# Side-chain choices in a minibinder against ribosomal protein S8

A histidine on the first helix of the target stood at the center of this site, with aromatic side chains of the starting binder gathered around it. The target was 30S ribosomal protein S8 from Chytridiomycetes, and the binder was a helical miniprotein of 93 residues. All structures and binding outcomes described here were computed by a predictive model, and none was measured.

Target sequence: MAPIYHLCSHIENSYRSQMRRIAVPYSKTNKAICAVLYEEGFISSLTTGDESGPFDRGYMVPITPDNVAQRRLWLDLKYRSGISALTQMKVISKPSRRVHASFEELRAIAAANRAGPLLKPQLAGQITIVDTPYGIVELKDALSKEVGGEVLCTVL

Starting binder: EEITFEEIENAYFKLWSLLEYILDNDDISDEEMEKLFKAAKEYADFLIENKDLFKEFIKENFYNDDDPFDDDDIQYFYKRYKEAEELYERLNQ

The predicted pose of the binder on its target:
């Protein structure tokens, strides 16, 4: 999807620019991907907000037709002694060329084997984000459920 | 005076949020759909009127070293807008 391509580029560029806090458009897909980033330690926080900033903790603003265009996901970027927690975020499946992987293919790349021209071996410290029947999850979670899916992006 | 990348980016963010809401929700009232689609159309028209700058914005800001976002990927974006337009037209029948 076009939104995931923008998401990957924006996060990677923001890390290269040493940003502390960034906004991305709110969507179910972006939220799910960023939740994986948070769980895997690539960002330090994920907060809903609007164009002005993240919402205060304990202050809930429901999504409505009047506010959805302004709604953002706010990410706090993570650095350790000035070193970015994320160095690369690459789109694999894009709108003009979708990439699906079977359970067997996912197992192969997790074992550091190539499973196809666009299914490269997973590197040490790299995660792979997959859209499965159980939702958008990391590669290891997809393998634990013994499913394949659309390979959205890789993060290192 | 001149249209900036920030104005292009703002229109893009807002349009995509509106399209996701329109296409992913089944319980939008006719009044709410009218508001949503009118806003989406405004941003879509802005991007279409500035399509060359929008393509430049994409090329400079949608970076993927080995596999850049291309014209076919941009056409998918317009396809999503057309899907919302078709939904709006059906709800007004």
């Amino acid at each position: 999807m076009a939104p995931i391509y923008h998401l990957c580029s924006h996060i990677e560029n923001s890390y290269r620019s040493q940003m502390r806090r960034i906004a991305v458009p709110y969507s179910k897909t972006n939220k799910a991907i960023c939740a994986v980033l948070y769980e895997e330690g690539f960002i330090s926080s994920l907060t809903t907000g609007d164009e002005s900033g993240p919402f205060d903790r304990g202050y809930m603003v429901p999504i409505t037709p009047d506010n959805v265009a302004q709604r953002r996901l706010w990410l706090d970027l993570k650095y350790r002694s000035g070193i970015s927690a994320l160095t690369q975020m690459k789109v694999i499946s894009k709108p003009s060329r979708r990439v699906h992987a079977s359970f067997e293919e996912l197992r192969a790349i997790a074992a550091a084997n190539r499973a196809g021209p666009l299914l490269k071996p997973q590197l040490a410290g790299q995660i792979t984000i997959v859209d499965t029947p159980y939702g958008i999850v990391e590669l290891k979670d997809a393998l634990s459920k013994e499913v394949g899916g659309e390979v959205l992006c890789t993060v290192l | 005076e001149e249209i900036t990348f920030e104005e292009i980016e703002n229109a893009y963010f807002k349009l995509w949020s509106l399209l996701e809401y329109i296409l992913d929700n089944d319980d939008i009232s006719d009044e709410e759909m009218e508001k949503l689609f009118k806003a989406a159309k405004e941003y879509a028209d802005f991007l279409i009127e500035n399509k060359d700058l929008f393509k430049e914005f994409i090329k400079e800001n949608f970076y993927n070293d080995d596999d850049p976002f291309d014209d076919d990927d941009i056409q998918y974006f317009y396809k999503r807008y057309k899907e919302a337009e078709e939904l709006y037209e059906r709800l007004n029948q």

Every substitution was made in the binder, and each design was compared with the current lead, initially the starting binder.

## 1. I58->R and F69->Q

I58, in helix 3, had no steady contact with the target, while loop residue F69 lay against target Y5 and P95. Predicted binding was stronger, and both substitutions were carried forward.

Neither new side chain held a steady contact, but binder D72 now rested on target P95 and S96. Removing the ring may have let helix 4 settle there, although the contacts did not show which substitution helped.

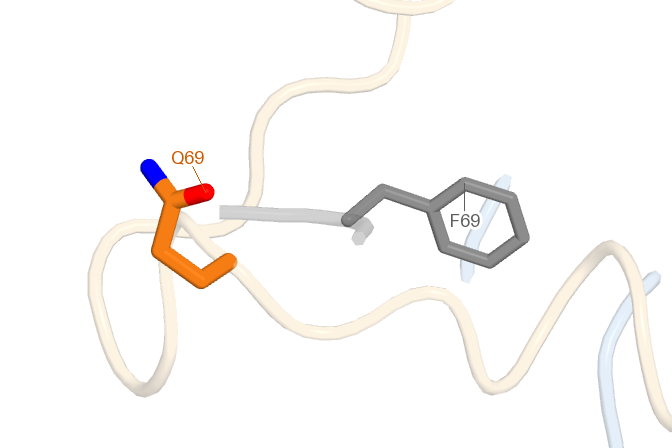
F69->Q with the old binder overlaid on the new pose, the old side chain gray and the new orange; target residues, blue in close-ups, are too distant to appear. In every panel, a dashed line is a polar contact in that particular model; a bond that most other predictions lack is treated as absent in the text.

## 2. D66->Y and Y76->K

Binder loop residue D66 formed a salt bridge with target K90, and Y76 in helix 4 covered target M1, A2, P3 and P95. This design scored below the current lead and was dropped.

Y66 only grazed target Y5, K76 found no steady partner, and the pose shifted. Losing either the charge pair or the ring on a nonpolar patch could have been responsible.

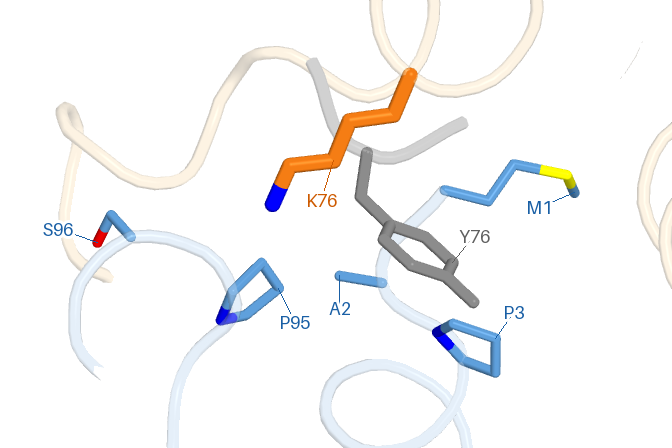
Y76->K beside target M1, A2, P3, P95 and S96.

## 3. E32->R and Y76->K

E32 in helix 2 leaned on target P65, and Y76 again started on the patch from target M1 to P3, together with P95. The predicted loss was large, and the pair was discarded.

The model could not place this binder reliably, so no new contacts could be read. The charge reversal at position 32 may have compounded the loss of the tyrosine.

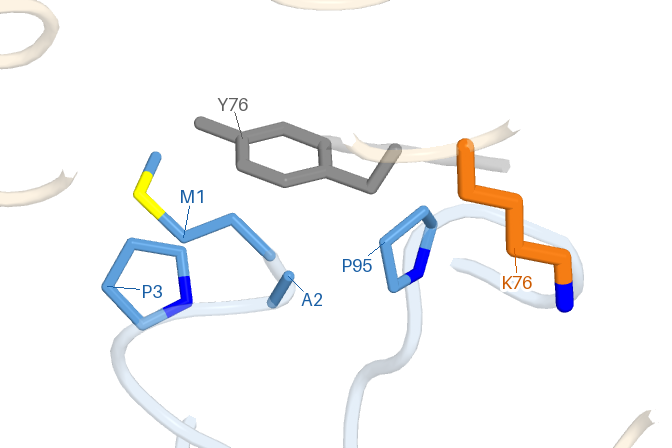
Y76->K overlaid on the earlier design's pose, near target M1, A2, P3 and P95.

## 4. K35->Y and N64->Q

K35 in helix 2 paired with target D66, and loop residue N64 touched target Y5. Predicted binding was essentially unchanged, so the current lead stayed.

Y35 lay against target P65, and Q64 hydrogen-bonded to the backbone of target M89. These contacts may have offset the old ones, including a lost salt bridge from binder D70 to target K94.

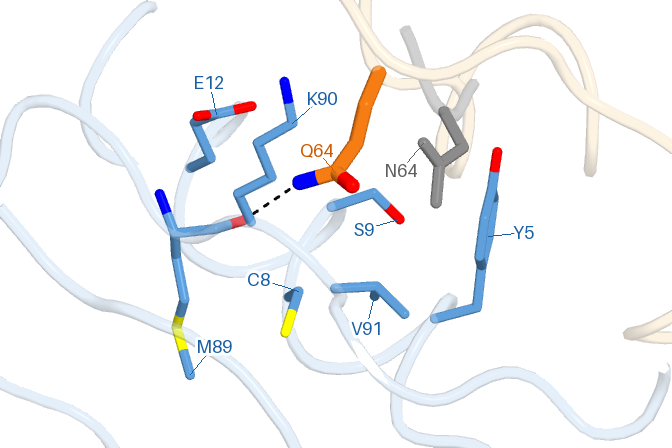
N64->Q among target Y5, S9, E12, M89 and K90.

## 5. Y21->E and D72->E

Y21 in helix 1 sat on target I63 and V68. D72 in helix 4 touched target P95 and S96, hydrogen-bonding to the serine's side chain and backbone. The design scored far below the current lead and was set aside.

E72 preserved the aspartate's contacts, whereas E21 kept V68 but lost I63. Suspicion therefore fell on position 21, where a carboxylate, costly to strip of water, faced hydrophobic side chains.

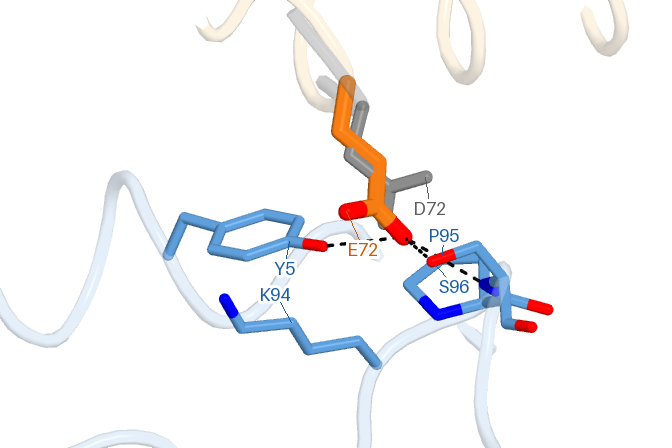
D72->E near target Y5, K94, P95 and S96.

## 6. W16->I and E20->D

In helix 1, W16 spread across target P3, H6, L7, P25 and N30, while E20 touched target S27. The pair was predicted to boost binding, and this design became the current lead.

I16 retained only P25. D20 stayed on S27 and added a hydrogen bond to the backbone of target K28, while binder S17 reached target V68. The shorter side chains may have seated the helix better, despite the tryptophan's broader footprint.

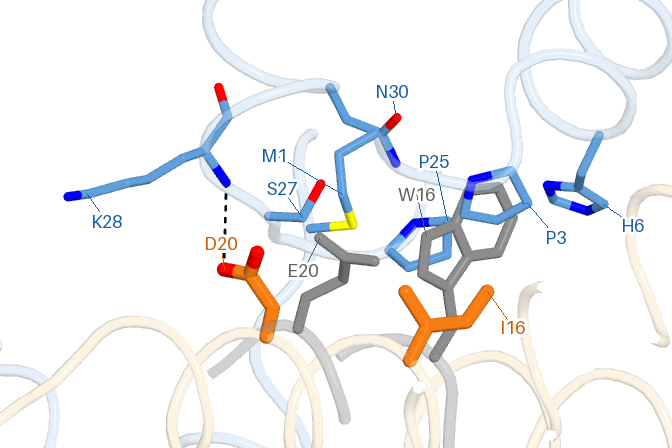
W16->I and E20->D with target P3, H6, P25, S27, K28 and N30.

## 7. Y76->E

In the current lead, Y76 rested on target M1 and P95. Substituting it alone gave weaker predicted binding, so the tyrosine stayed.

E76 scarcely reached P95. Together with the lysine designs, this suggested that methionine and proline favored a broad ring here over a flexible side chain of either charge.

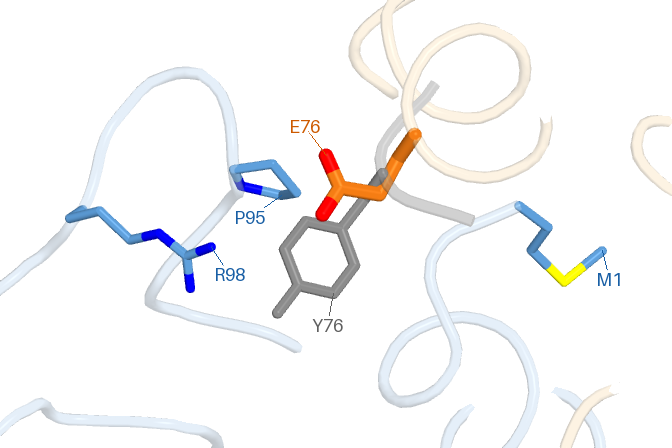
Y76->E near target M1, P95 and R98.

## 8. D72->E

D72 still lay on target P95 and S96, with hydrogen bonds to the serine's side chain and backbone. The design scored level with the current lead and was not adopted.

E72 kept its contact and side-chain hydrogen bond with S96 but gave up the rest. Either acid seemed acceptable, which pointed more firmly to Y21->E as the cause of the predicted loss in design 5.

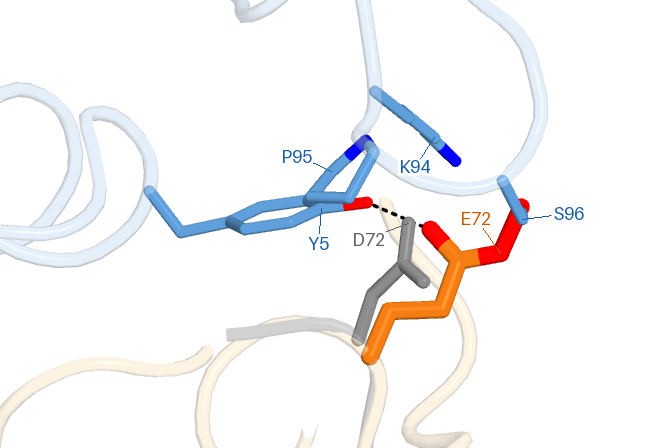
D72->E alongside target Y5, K94, P95 and S96.

## 9. D24->G and F62->M

D24 in helix 1 touched target K28. Loop residue F62 pressed on target H6, and its backbone hydrogen-bonded to target S9. A predicted loss followed, and neither substitution was kept.

G24 bonded to K28 through its backbone, and M62 lay on target Y5 and H6 without the S9 bond. Binder D72 also lost its packing on target P95 and S96. Glycine may have loosened the helix, or methionine may have anchored the loop less well than a rigid ring.

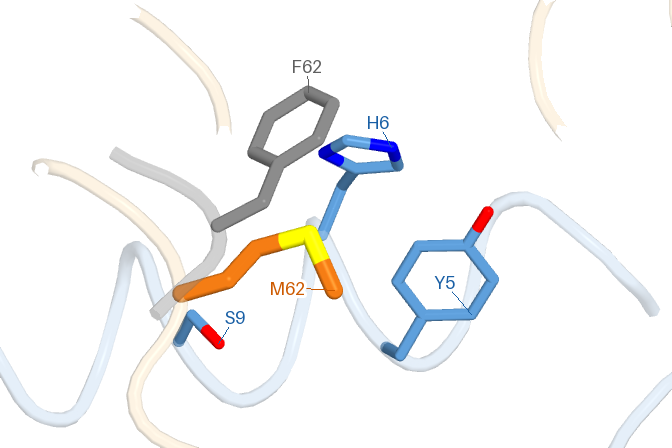
F62->M beside target Y5, H6 and S9.

## 10. Y12->W and S17->H

In helix 1, Y12 lay against target H6, while S17 hydrogen-bonded to the backbone of target Y26 and touched target V68. Predicted binding was much weaker, and the current lead stood.

No trustworthy pose emerged. Both replacements were bulkier, so crowding was a plausible cause, especially where the small serine had approached the target backbone, but the two effects could not be separated.

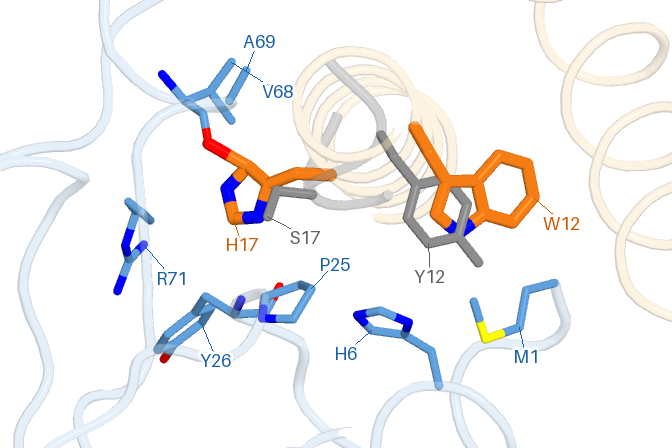
S17->H and Y12->W with target H6, P25, Y26, V68 and A69.

## 11. L18->Q

L18 in helix 1 made a nonpolar contact with target A69. The substitution was predicted to diminish binding and was not retained.

Q18 merely brushed target V68 and A69, and neighboring binder S17 lost V68. A polar amide was probably a poorer partner than leucine for this hydrophobic surface.

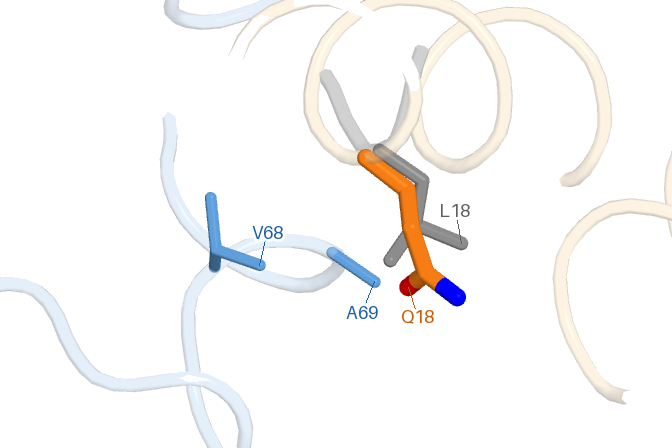
L18->Q next to target V68 and A69.

## 12. E32->P and Y63->M

E32 touched target P65, and the backbone of loop residue Y63 hydrogen-bonded to target S9. This pair scored below the current lead and went no further.

P32 still touched P65, but M63 only skimmed target N13 and R16, and binder F62 also lost its bond to S9. The loop may have slipped, or proline, lacking a backbone NH, may have disturbed helix 2.

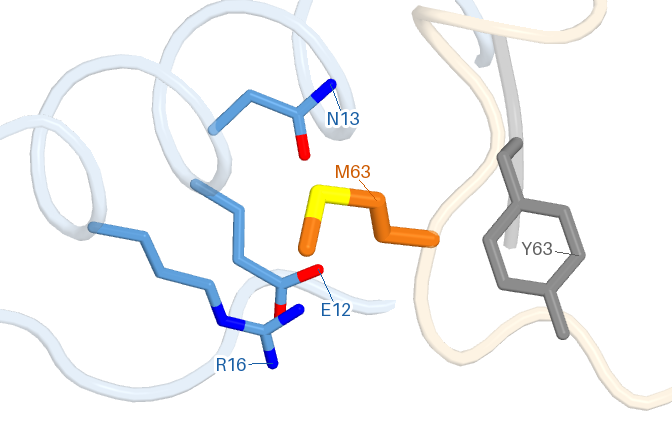
Y63->M near target E12, N13 and R16.

## 13. K79->D and R80->Y

In helix 4, K79 had no steady target partner, and R80 touched target M1. The result was a predicted gain, and both substitutions entered the current lead.

D79 likewise made no steady contact, while Y80 extended across target M1, A2 and P3. A second ring beside binder Y76 plausibly suited this nonpolar patch, though the reduced positive charge could also have helped.

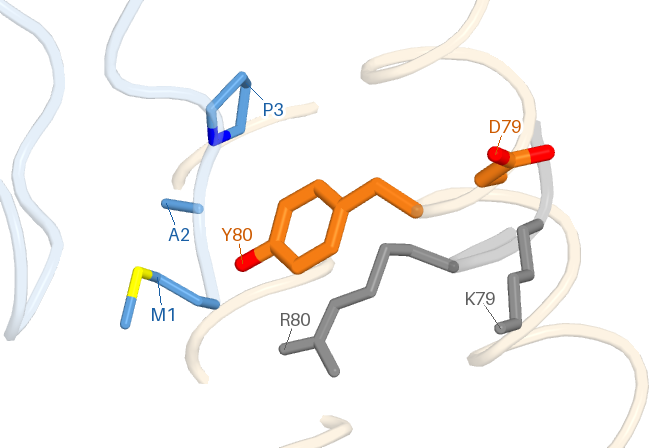
R80->Y and K79->D by target M1, A2 and P3.

## 14. K14->R

K14 in helix 1 formed a salt bridge with target E51 and touched target A69. With arginine, the design scored above the current lead and replaced it.

R14 kept both contacts, despite approaching the like charge of target R72, and binder S17 moved from target V68 to A69. The flat guanidinium group may have engaged the carboxylate better, although the contacts alone did not explain the predicted gain.

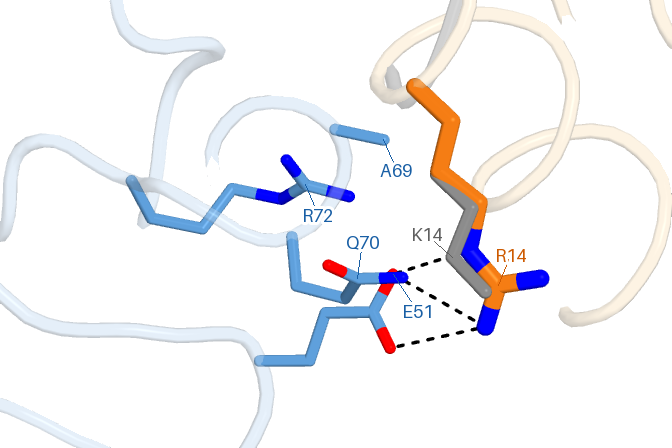
K14->R among target E51, A69, Q70 and R72.

## 15. R14->K and F62->S

R14 paired with target E51 and touched A69. F62 lay on target H6 and H10, with its backbone bonded to S9. Predicted binding weakened, so the current lead was kept.

K14 held the same partners, but S62 had no steady contact, and hydrogen bonds from binder Y12 to target H6 and binder Y63 to target N13 disappeared. Losing the ring probably hurt, but the return to lysine undid the previous predicted gain and could itself have explained the result.

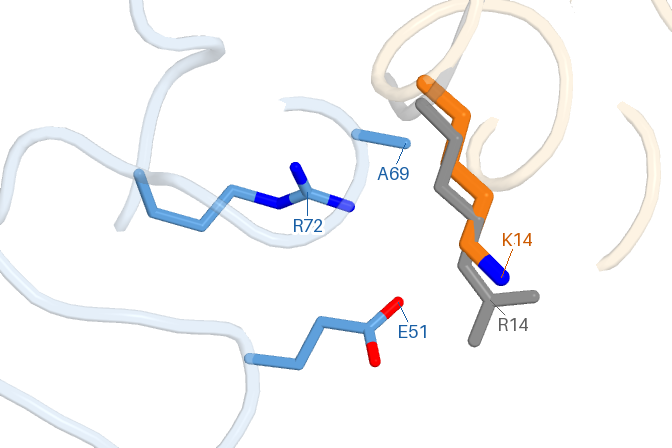
R14->K with target E51, A69 and R72.

## 16. F13->Y and F62->A

F13 in helix 1 sat against target P25 and R72, and F62 again started on target H6, H10 and S9. The pair brought a predicted loss and was not carried forward.

Y13 kept its partners, added target V24 and H6, and hydrogen-bonded to the histidine. A62 hardly touched target N13, and the pose shifted. All the designs replacing F62 had scored lower, suggesting that its ring anchored the loop, but each had also carried another substitution.

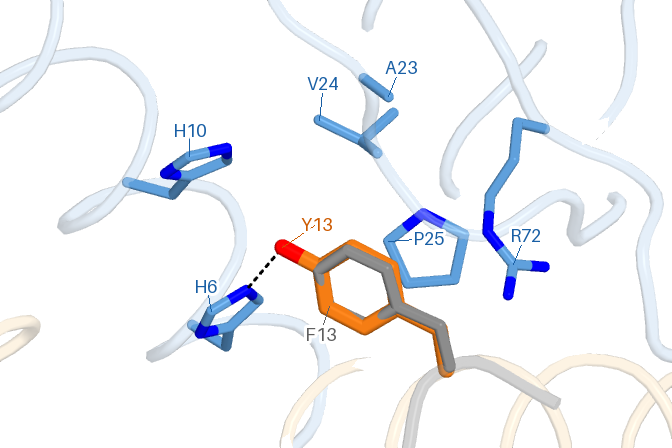
F13->Y amid target H6, H10, V24, P25 and R72.

## What the target asked of a binder

Design 14 was the best overall, with a confidently modelled interface and far stronger predicted binding than the start. It carried K14->R, W16->I, E20->D, I58->R, F69->Q, K79->D and R80->Y.

Final binder: EEITFEEIENAYFRLISLLDYILDNDDISDEEMEKLFKAAKEYADFLIENKDLFKEFRKENFYNDDDPQDDDDIQYFYDYYKEAEELYERLNQ

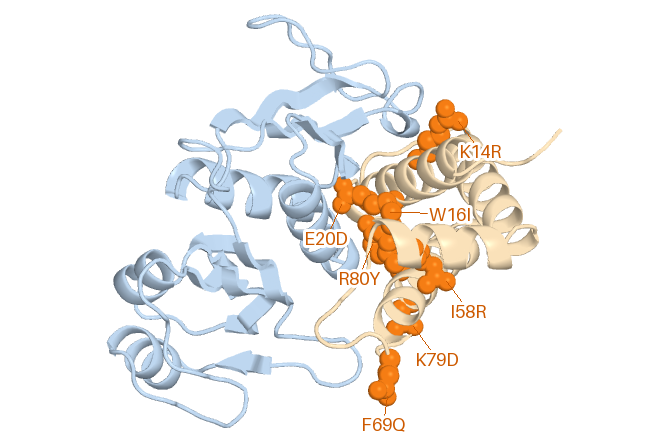
The final complex, with the target pale blue, the binder pale orange and side chains that differ from the start shown as orange spheres.

The predictions favored nonpolar or aromatic side chains on the target's hydrophobic patches. Single substitutions supported binder Y76 on the surface around target P3 and P95, and binder L18 on target A69. Paired substitutions suggested rings at binder position 21 for target I63 and V68, at 62 for H6 and H10, and at 80 for M1 to P3. Binder Y12 on H6 and F13 on P25 completed the aromatic contacts.

Among polar contacts, the predictions favored arginine over lysine at binder position 14, opposite target E51, and accepted either acid at 72, beside target S96. Compact I16, S17 and D20 appeared to suit the binder helix running past target P25 to K28.

The predictions argued against charged or polar replacements on the hydrophobic patches. Less certainly, they disfavored removing the ring at binder position 62, enlarging 12 and 17 together, and placing glycine at 24 or arginine or proline at 32.